Editing an antibody Fv against a DUF4351 protein

The target is the DUF4351 domain-containing protein from Fimbriiglobus ruber.

Target sequence: MEMTESQVVNEWISRGEARGRLVGRRQSLLRLLTKRFSGAVPDEVVRFINEQESPEVLDHWFDAAVEVYTFPQFLAVLKM

Starting Fv, numbered sequentially along each chain: VH: EVQLVQSGAEVKKPGESLKISCKGSGYTSKILDIHWVRQAPGQRLEWMGSIYEGINFSAYNQKFKDRFVFSLDTSVSTAYLQISSLKAEDTAVYYCAREDVAPMDYWGQGTTVTVSS VL: DIQMTQSPSSVSASVGDRVTITCSASQGVRKAVNWYQQKPGKAPKLLIYHSSSLQSGVPSRFSGSGSGTDFTLTISSLQPEDFATYYCQYGGNFPLTFGGGTKLEIK

Computed backbone of the complex, before any changes:
Amino acid sequence: MEMTESQVVNEWISRGEARGRLVGRRQSLLRLLTKRFSGAVPDEVVRFINEQESPEVLDHWFDAAVEVYTFPQFLAVLKM
Amino acid sequence: EVQLVQSGAEVKKPGESLKISCKGSGYTSKILDIHWVRQAPGQRLEWMGSIYEGINFSAYNQKFKDRFVFSLDTSVSTAYLQISSLKAEDTAVYYCAREDVAPMDYWGQGTTVTVSS
Amino acid sequence: DIQMTQSPSSVSASVGDRVTITCSASQGVRKAVNWYQQKPGKAPKLLIYHSSSLQSGVPSRFSGSGSGTDFTLTISSLQPEDFATYYCQYGGNFPLTFGGGTKLEIK
Repeated sequence: MEMTESQVVNEWISRGEARGRLVGRRQSLLRLLTKRFSGAVPDEVVRFINEQESPEVLDHWFDAAVEVYTFPQFLAVLKM
Repeated sequence: EVQLVQSGAEVKKPGESLKISCKGSGYTSKILDIHWVRQAPGQRLEWMGSIYEGINFSAYNQKFKDRFVFSLDTSVSTAYLQISSLKAEDTAVYYCAREDVAPMDYWGQGTTVTVSS
Repeated sequence: DIQMTQSPSSVSASVGDRVTITCSASQGVRKAVNWYQQKPGKAPKLLIYHSSSLQSGVPSRFSGSGSGTDFTLTISSLQPEDFATYYCQYGGNFPLTFGGGTKLEIK
């Protein structure tokens, strides 16, 4: 399969957009946790969230962070 | 039926170490998220810390961060609390408790630790 | 860190009485308060979580309420098996903290 210069550029833009959406999801989740649970998110948990590459999993974690009542309850979801 | 079974009572001298086990059993015997709580004689419950298996994370009450280590061996569904350099003030009952849907909804029977010179 | 101030430290009551135990948080904790019962020589038992949710298997005479800083555990009609020590607990974020306990004794 041959790629034109336009196809190569479009692939780079699409990868940048996907990466931006991952970064945005991670930042939104971390901000939500800090606001809801009144404290800094532990560094280990920040790393765990930032290593997640699946936007679907990050969306699931965000929904859980909205639904749970406590930070420990949220942490229990992360083992899913 | 979920059960948390802890190791038996310990009588120790100051400066010694011990390791308390907390084994999960029952039809869902996974030990994923464990809280450690102690109770000195006649005193209130005191949260010592928690371990979260799925993210390899432990939270410690600052009071216990020095001499107390939580660990988990999922192959045998067992959580451990290791206490080093025992002091008389470590005399207490030590509980493990599981978090599932509700916080600390299942508790071990407790392990009595007596540290005396 | 959130401090939980529990009152009274003890209460004497008769079977059939309505009993209310209170817990005050040092700052707002929304609904992140749990309640436990402990009998002598036994592990604590979860009664109420997230301020007002009744744990499975706990009799409906137990109820919890409160939000923000002030929380209550109510036993609507005291039974002989309810004589125990009760603890509130902040569970919203680390560190988790327990109240000082309330010993419920027979009058």

Every structure and binding effect described here is computed, not measured.

The first trial puts threonine in place of H:Tyr52, which rests against the target's Pro72 and Leu75 (H: and L: mark the binder's heavy and light chains, and target residues have no prefix). The edit is predicted to weaken binding greatly against the reference, meaning the best design so far. The variant cannot be placed reliably on the target. Threonine is probably too short to cover the nonpolar surface under the ring.

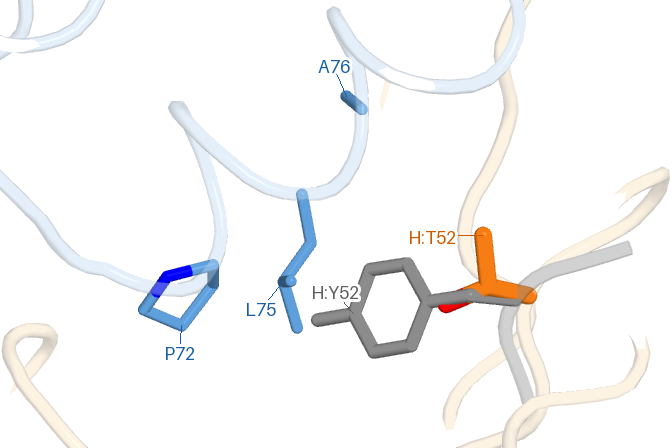
Threonine (orange) in place of H:Tyr52 (gray), overlaid on the earlier pose, with target Pro72, Leu75 and Ala76 (blue). Only one of the repeated predictions is pictured each time, with dashes for its possible hydrogen bonds; a bond that most other predictions lack is treated as absent in the text.

Next comes tryptophan in place of L:Phe94, a CDR-L3 residue lying against Phe71, Pro72 and Leu75. The modelled binder holds the target far more loosely. No dependable pose emerges, but the double ring may be too large for a site that accommodates phenylalanine.

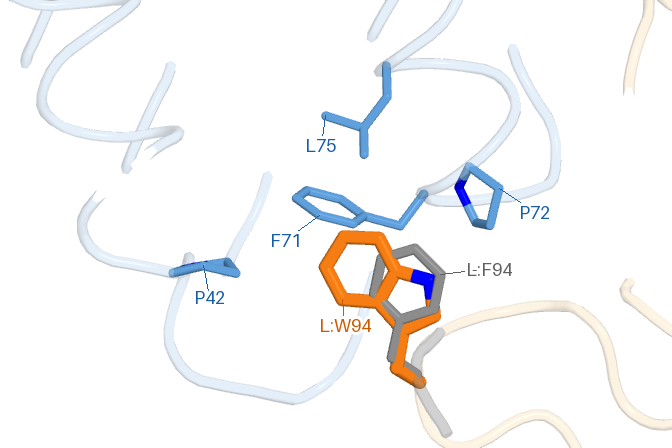
Tryptophan in place of L:Phe94, with target Pro42, Phe71, Pro72 and Leu75.

The third trial puts arginine in place of L:Lys31, which has no persistent contact with the target. Predicted affinity improves, and the variant becomes the reference. The arginine makes no persistent contact here either, so the contacts leave the gain unexplained.

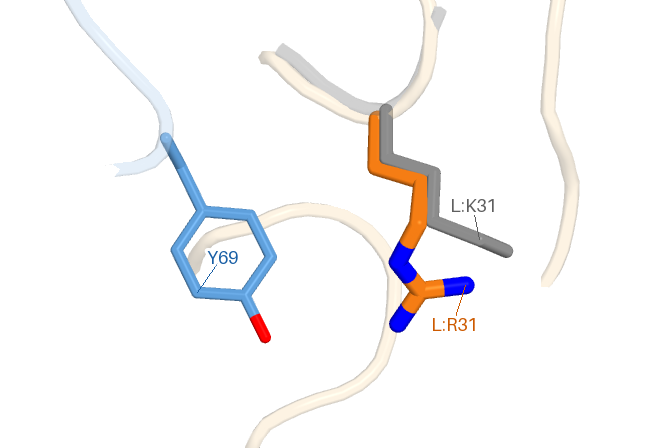
Arginine in place of L:Lys31, with target Tyr69.

Back in CDR-H2, leucine goes in place of H:Tyr52, which in this reference leans on Leu75. The binder is expected to fall far short of the reference. It has no trustworthy pose. Since leucine is thoroughly nonpolar, hydrophobicity alone seems insufficient here.

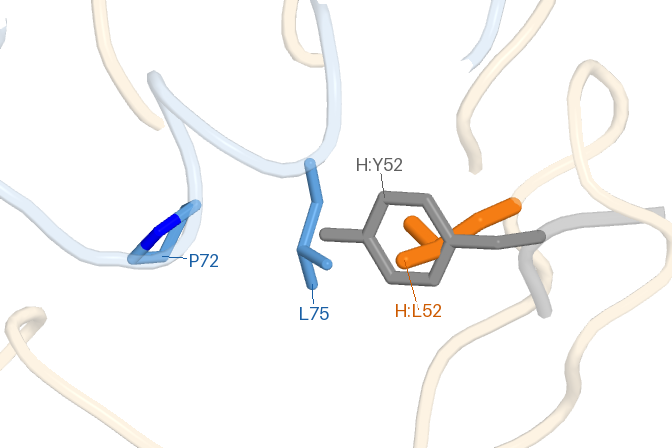
Leucine in place of H:Tyr52, with target Pro72 and Leu75.

In the same loop, valine goes in place of H:Gly54, which only grazes Phe48 and Lys79. The edit strengthens predicted binding and is carried forward. Valine now sits against both of these helical residues. It probably fills space that glycine left empty, covering part of the phenyl ring and the lysine's hydrocarbon stem.

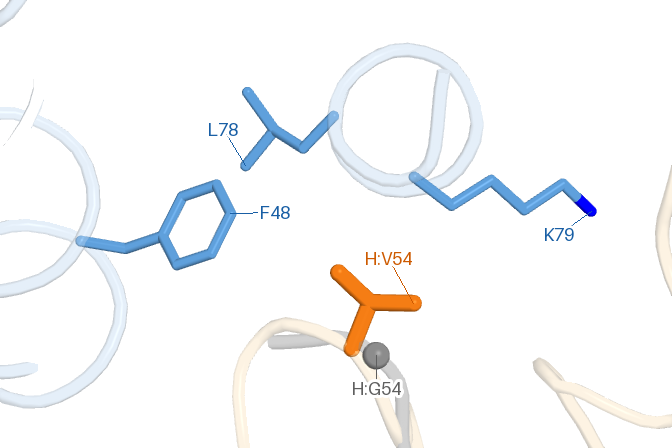
Valine in place of H:Gly54, with target Phe48, Leu78 and Lys79.

The sixth trial puts arginine in place of H:Leu32, a CDR-H1 residue in contact with Lys79. The variant is computed to bind about as before, and the reference stands. Arginine keeps that contact, while one between H:Glu99 and Pro72 disappears. Its long stem may substitute for leucine while holding its charge clear of the lysine's.

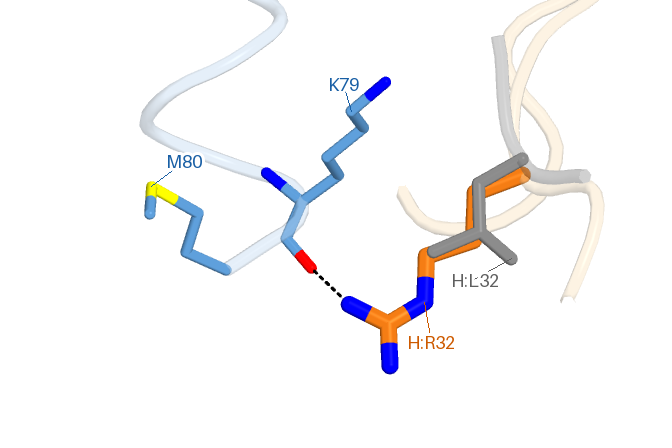
Arginine in place of H:Leu32, with target Lys79 and Met80.

Two edits then come together, threonine in place of L:His50 and valine in place of L:Asn93. The histidine touches Tyr69, while the asparagine hydrogen-bonds to the Phe37 backbone and lies against Phe71. Predicted affinity is severely compromised. There is no reliable pose to inspect. A valine side chain cannot make that hydrogen bond and threonine offers Tyr69 less surface, so either edit could be responsible.

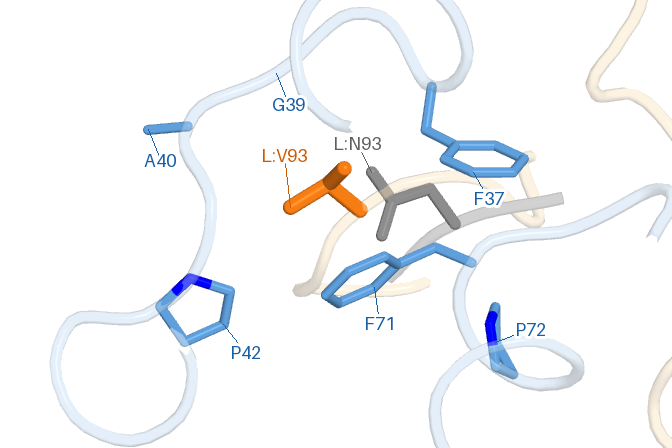
Valine in place of L:Asn93, with target residues including Phe37, Phe71 and Pro72.

The eighth trial puts valine in place of H:Leu32, the neighbour of Lys79. In the prediction the binder roughly matches the reference, so leucine stays. Valine still reaches Lys79, H:Arg98 now brings a like charge near that lysine, and H:Glu99 loses Pro72. With both arginine and valine tolerated, this position appears undemanding about shape.

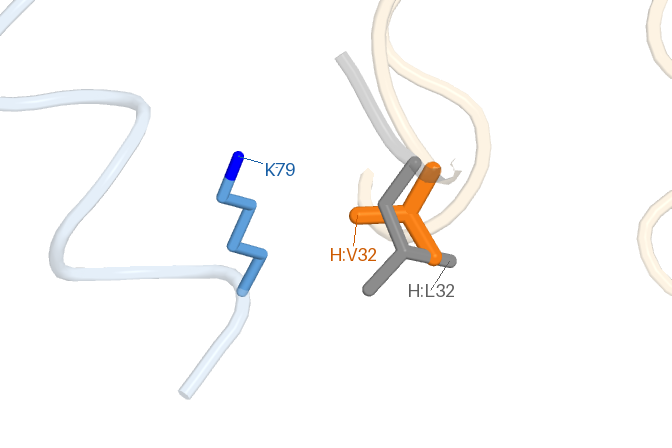
Valine in place of H:Leu32, with target Lys79.

Next, tyrosines go in place of both L:Gly92 and L:Asn93. The glycine shares a main-chain hydrogen bond with Phe71, and the asparagine touches Phe71 and bonds to the Phe37 backbone. The pair is predicted to weaken binding greatly.

Yet the new rings find plenty to touch. L:Tyr92 keeps the main-chain bond, adds a hydrogen bond to the Arg36 backbone and lies against Arg36, Phe37 and Tyr69. L:Tyr93 meets Phe37 and Phe71 and bonds to the Ala40 backbone. The bond to Phe37 is gone, as is the H:Glu99 contact with Pro72. These contacts do not readily explain so large a loss, although two bulky rings might strain the loop.

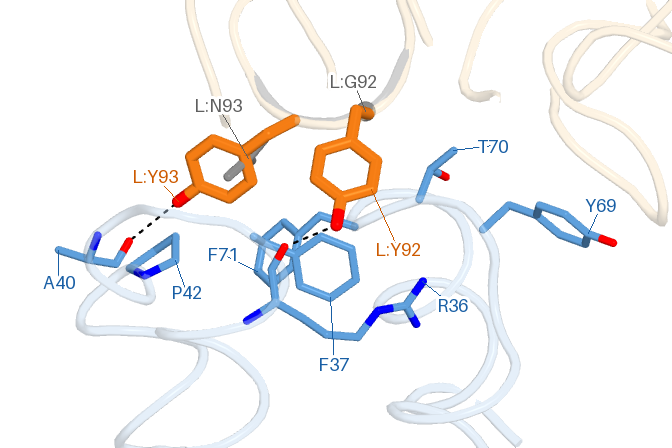
Tyrosines in place of L:Gly92 and L:Asn93, with target residues including Arg36, Phe37, Ala40, Tyr69 and Phe71.

The tenth trial combines isoleucine in place of H:Tyr52, which touches Leu75, with glycine in place of H:Phe57, which covers Pro42, Glu44, Val45 and Leu75. The modelled binder holds the target far more loosely. It settles into no convincing pose. Removing both rings presumably strips away much of the CDR-H2 packing, though their shares cannot be separated.

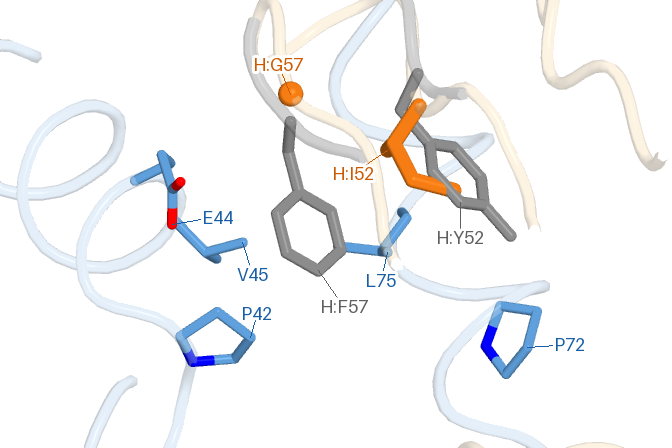
Isoleucine in place of H:Tyr52 and glycine in place of H:Phe57, overlaid on the earlier pose, with target Pro42, Glu44, Val45, Pro72 and Leu75.

Another pair puts arginine in place of H:Phe57, on that same patch, and methionine in place of L:Asn93, the partner of Phe37 and Phe71. Computed affinity drops sharply. The pose is uncertain, so nothing shows whether arginine could pair with Glu44. A charge on a largely nonpolar patch, the loss of the asparagine's hydrogen bond, or both could be to blame.

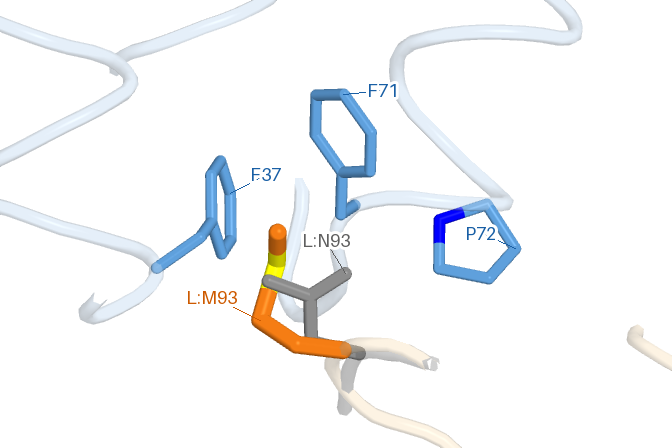
Methionine in place of L:Asn93, overlaid on the earlier pose, with target Phe37, Phe71 and Pro72.

The twelfth trial puts tyrosine in place of L:Phe94, which contacts Phe71, Pro72 and Leu75. The binder is predicted to underperform the reference. Tyrosine touches the same residues, so the cost may lie in crowding or burying its hydroxyl. Together with the tryptophan result, this suggests a snug, nonpolar site.

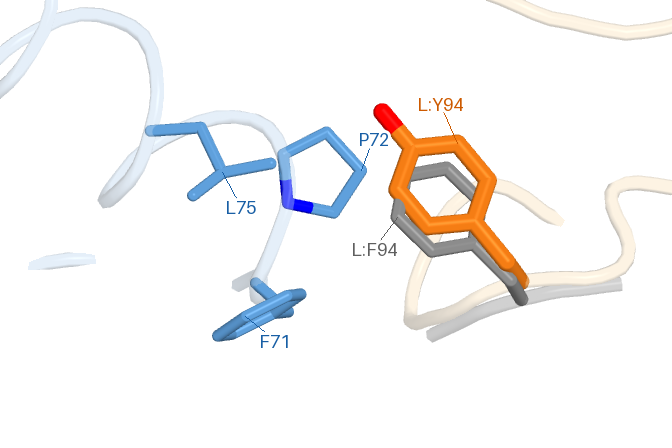
Tyrosine in place of L:Phe94, with target Phe71, Pro72 and Leu75.

Aspartate then goes in place of H:Tyr52, beside Leu75, along with tyrosine in place of L:Gly91, which just brushes Thr70 and Pro72. The edits greatly weaken predicted binding. No pose can be assigned with confidence. A carboxylate would suit Leu75 poorly and the new ring may lack room, but this trial isolates neither effect.

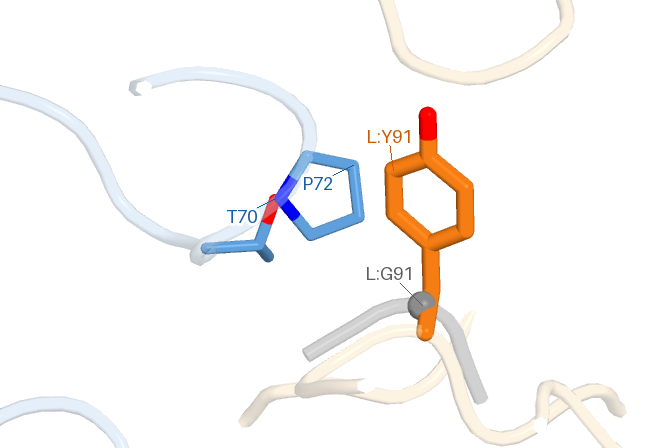
Tyrosine in place of L:Gly91, with target Thr70 and Pro72.

The fourteenth trial puts glycine in place of L:Ala32, which makes only glancing contact with Thr70. The variant is expected to bind more loosely. Glycine keeps that faint touch, so the contacts offer no explanation. Losing the methyl group may make CDR-L1 more flexible.

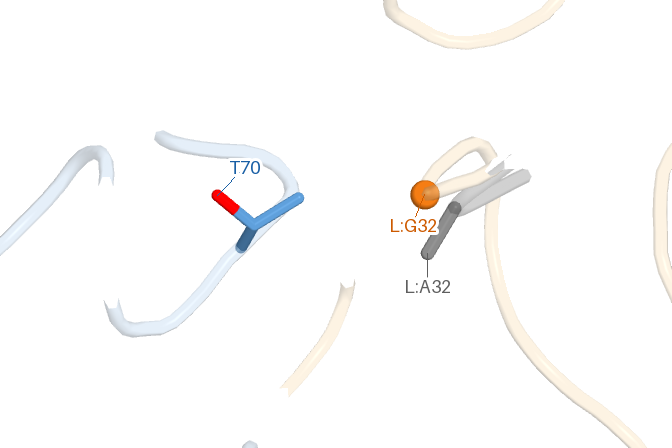
Glycine in place of L:Ala32, with target Thr70.

Next is asparagine in place of H:Tyr52, the ring against Leu75. Predicted affinity is badly compromised. Again there is no dependable pose. Threonine, leucine and asparagine each fare poorly as single edits, which points to a need for tyrosine's reach and flat ring, though no other aromatic is tried here.

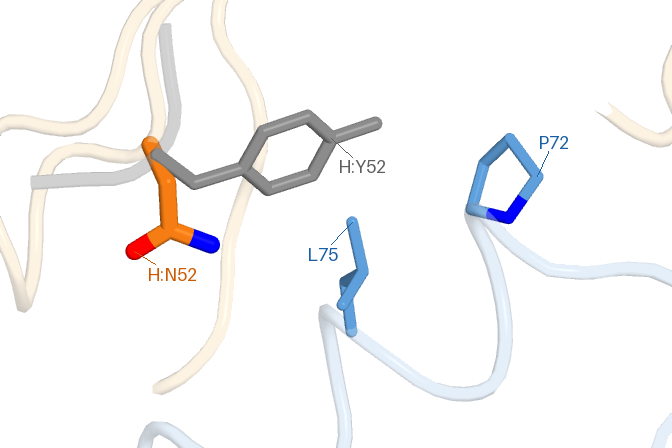
Asparagine in place of H:Tyr52, overlaid on the earlier pose, with target Pro72 and Leu75.

The sixteenth trial combines tyrosine in place of H:Phe57, which covers Pro42, Glu44, Val45 and Leu75, with alanine in place of L:Gly91, which skims Thr70 and Pro72. The binder is predicted to outperform the reference, and both edits are kept. Tyrosine retains Pro42, Glu44 and Leu75 but gives up Val45, alanine still only skims its neighbours, and H:Glu99 loses Pro72. The contacts do not account for the gain. The hydroxyl may suit the polar edge near Glu44, or alanine may steady CDR-L3, but neither edit can be credited alone.

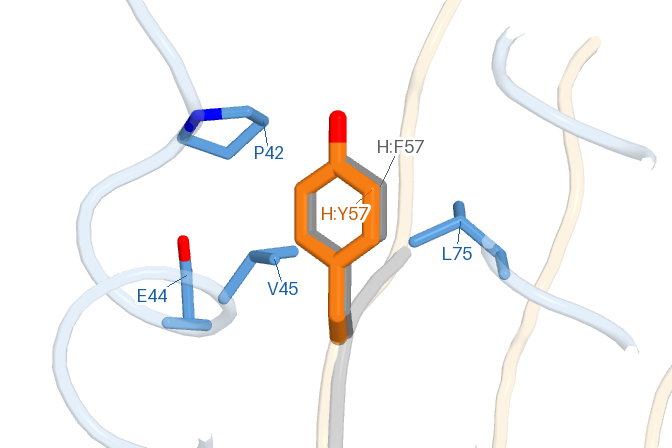
Tyrosine in place of H:Phe57, with target Pro42, Glu44, Val45 and Leu75.

That variant is the best design overall, carrying H:Val54, H:Tyr57, L:Arg31 and L:Ala91. It is predicted to bind far better than the starting Fv, with moderate confidence in the modelled interface.

Final Fv: VH: EVQLVQSGAEVKKPGESLKISCKGSGYTSKILDIHWVRQAPGQRLEWMGSIYEVINYSAYNQKFKDRFVFSLDTSVSTAYLQISSLKAEDTAVYYCAREDVAPMDYWGQGTTVTVSS VL: DIQMTQSPSSVSASVGDRVTITCSASQGVRRAVNWYQQKPGKAPKLLIYHSSSLQSGVPSRFSGSGSGTDFTLTISSLQPEDFATYYCQYAGNFPLTFGGGTKLEIK

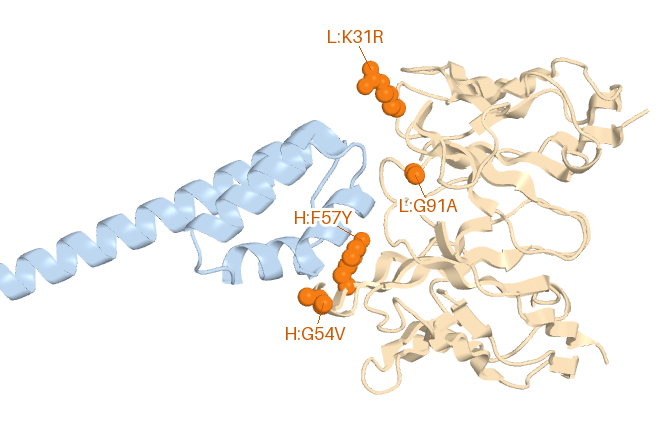
The whole final complex, with the target pale blue, the binder pale orange and the side chains that differ from the start as orange spheres.

The predictions favor a binder that covers the nonpolar helical surface around Phe71, Pro72 and Leu75 with closely fitting rings: tyrosine at H:52, phenylalanine at L:94, and tyrosine or phenylalanine at H:57. Beside them, H:Ile55 lies across Val45, Phe48, Leu75 and Leu78, and a small hydrophobic side chain at H:54 extends the packing over Phe48 and Lys79.

The favored design also keeps its polar anchors, namely the hydrogen bonds from L:Gly92 and L:Asn93 to the target backbone and the salt bridge from H:Asp33 to Lys79, although none is tested alone. Tyr69 is met by L:His50 and, in the final model, by L:Arg31. Alanine is preferred to glycine at L:32 and is accommodated at L:91, while H:32 accepts leucine, valine or arginine.

The predictions argue against smaller, nonaromatic residues at H:52, a larger or more polar ring at L:94, and paired bulky rings at L:92 and L:93, even when these add contacts. Every combination that removes the H:57 ring or replaces L:Asn93 also fares poorly, so both are best kept.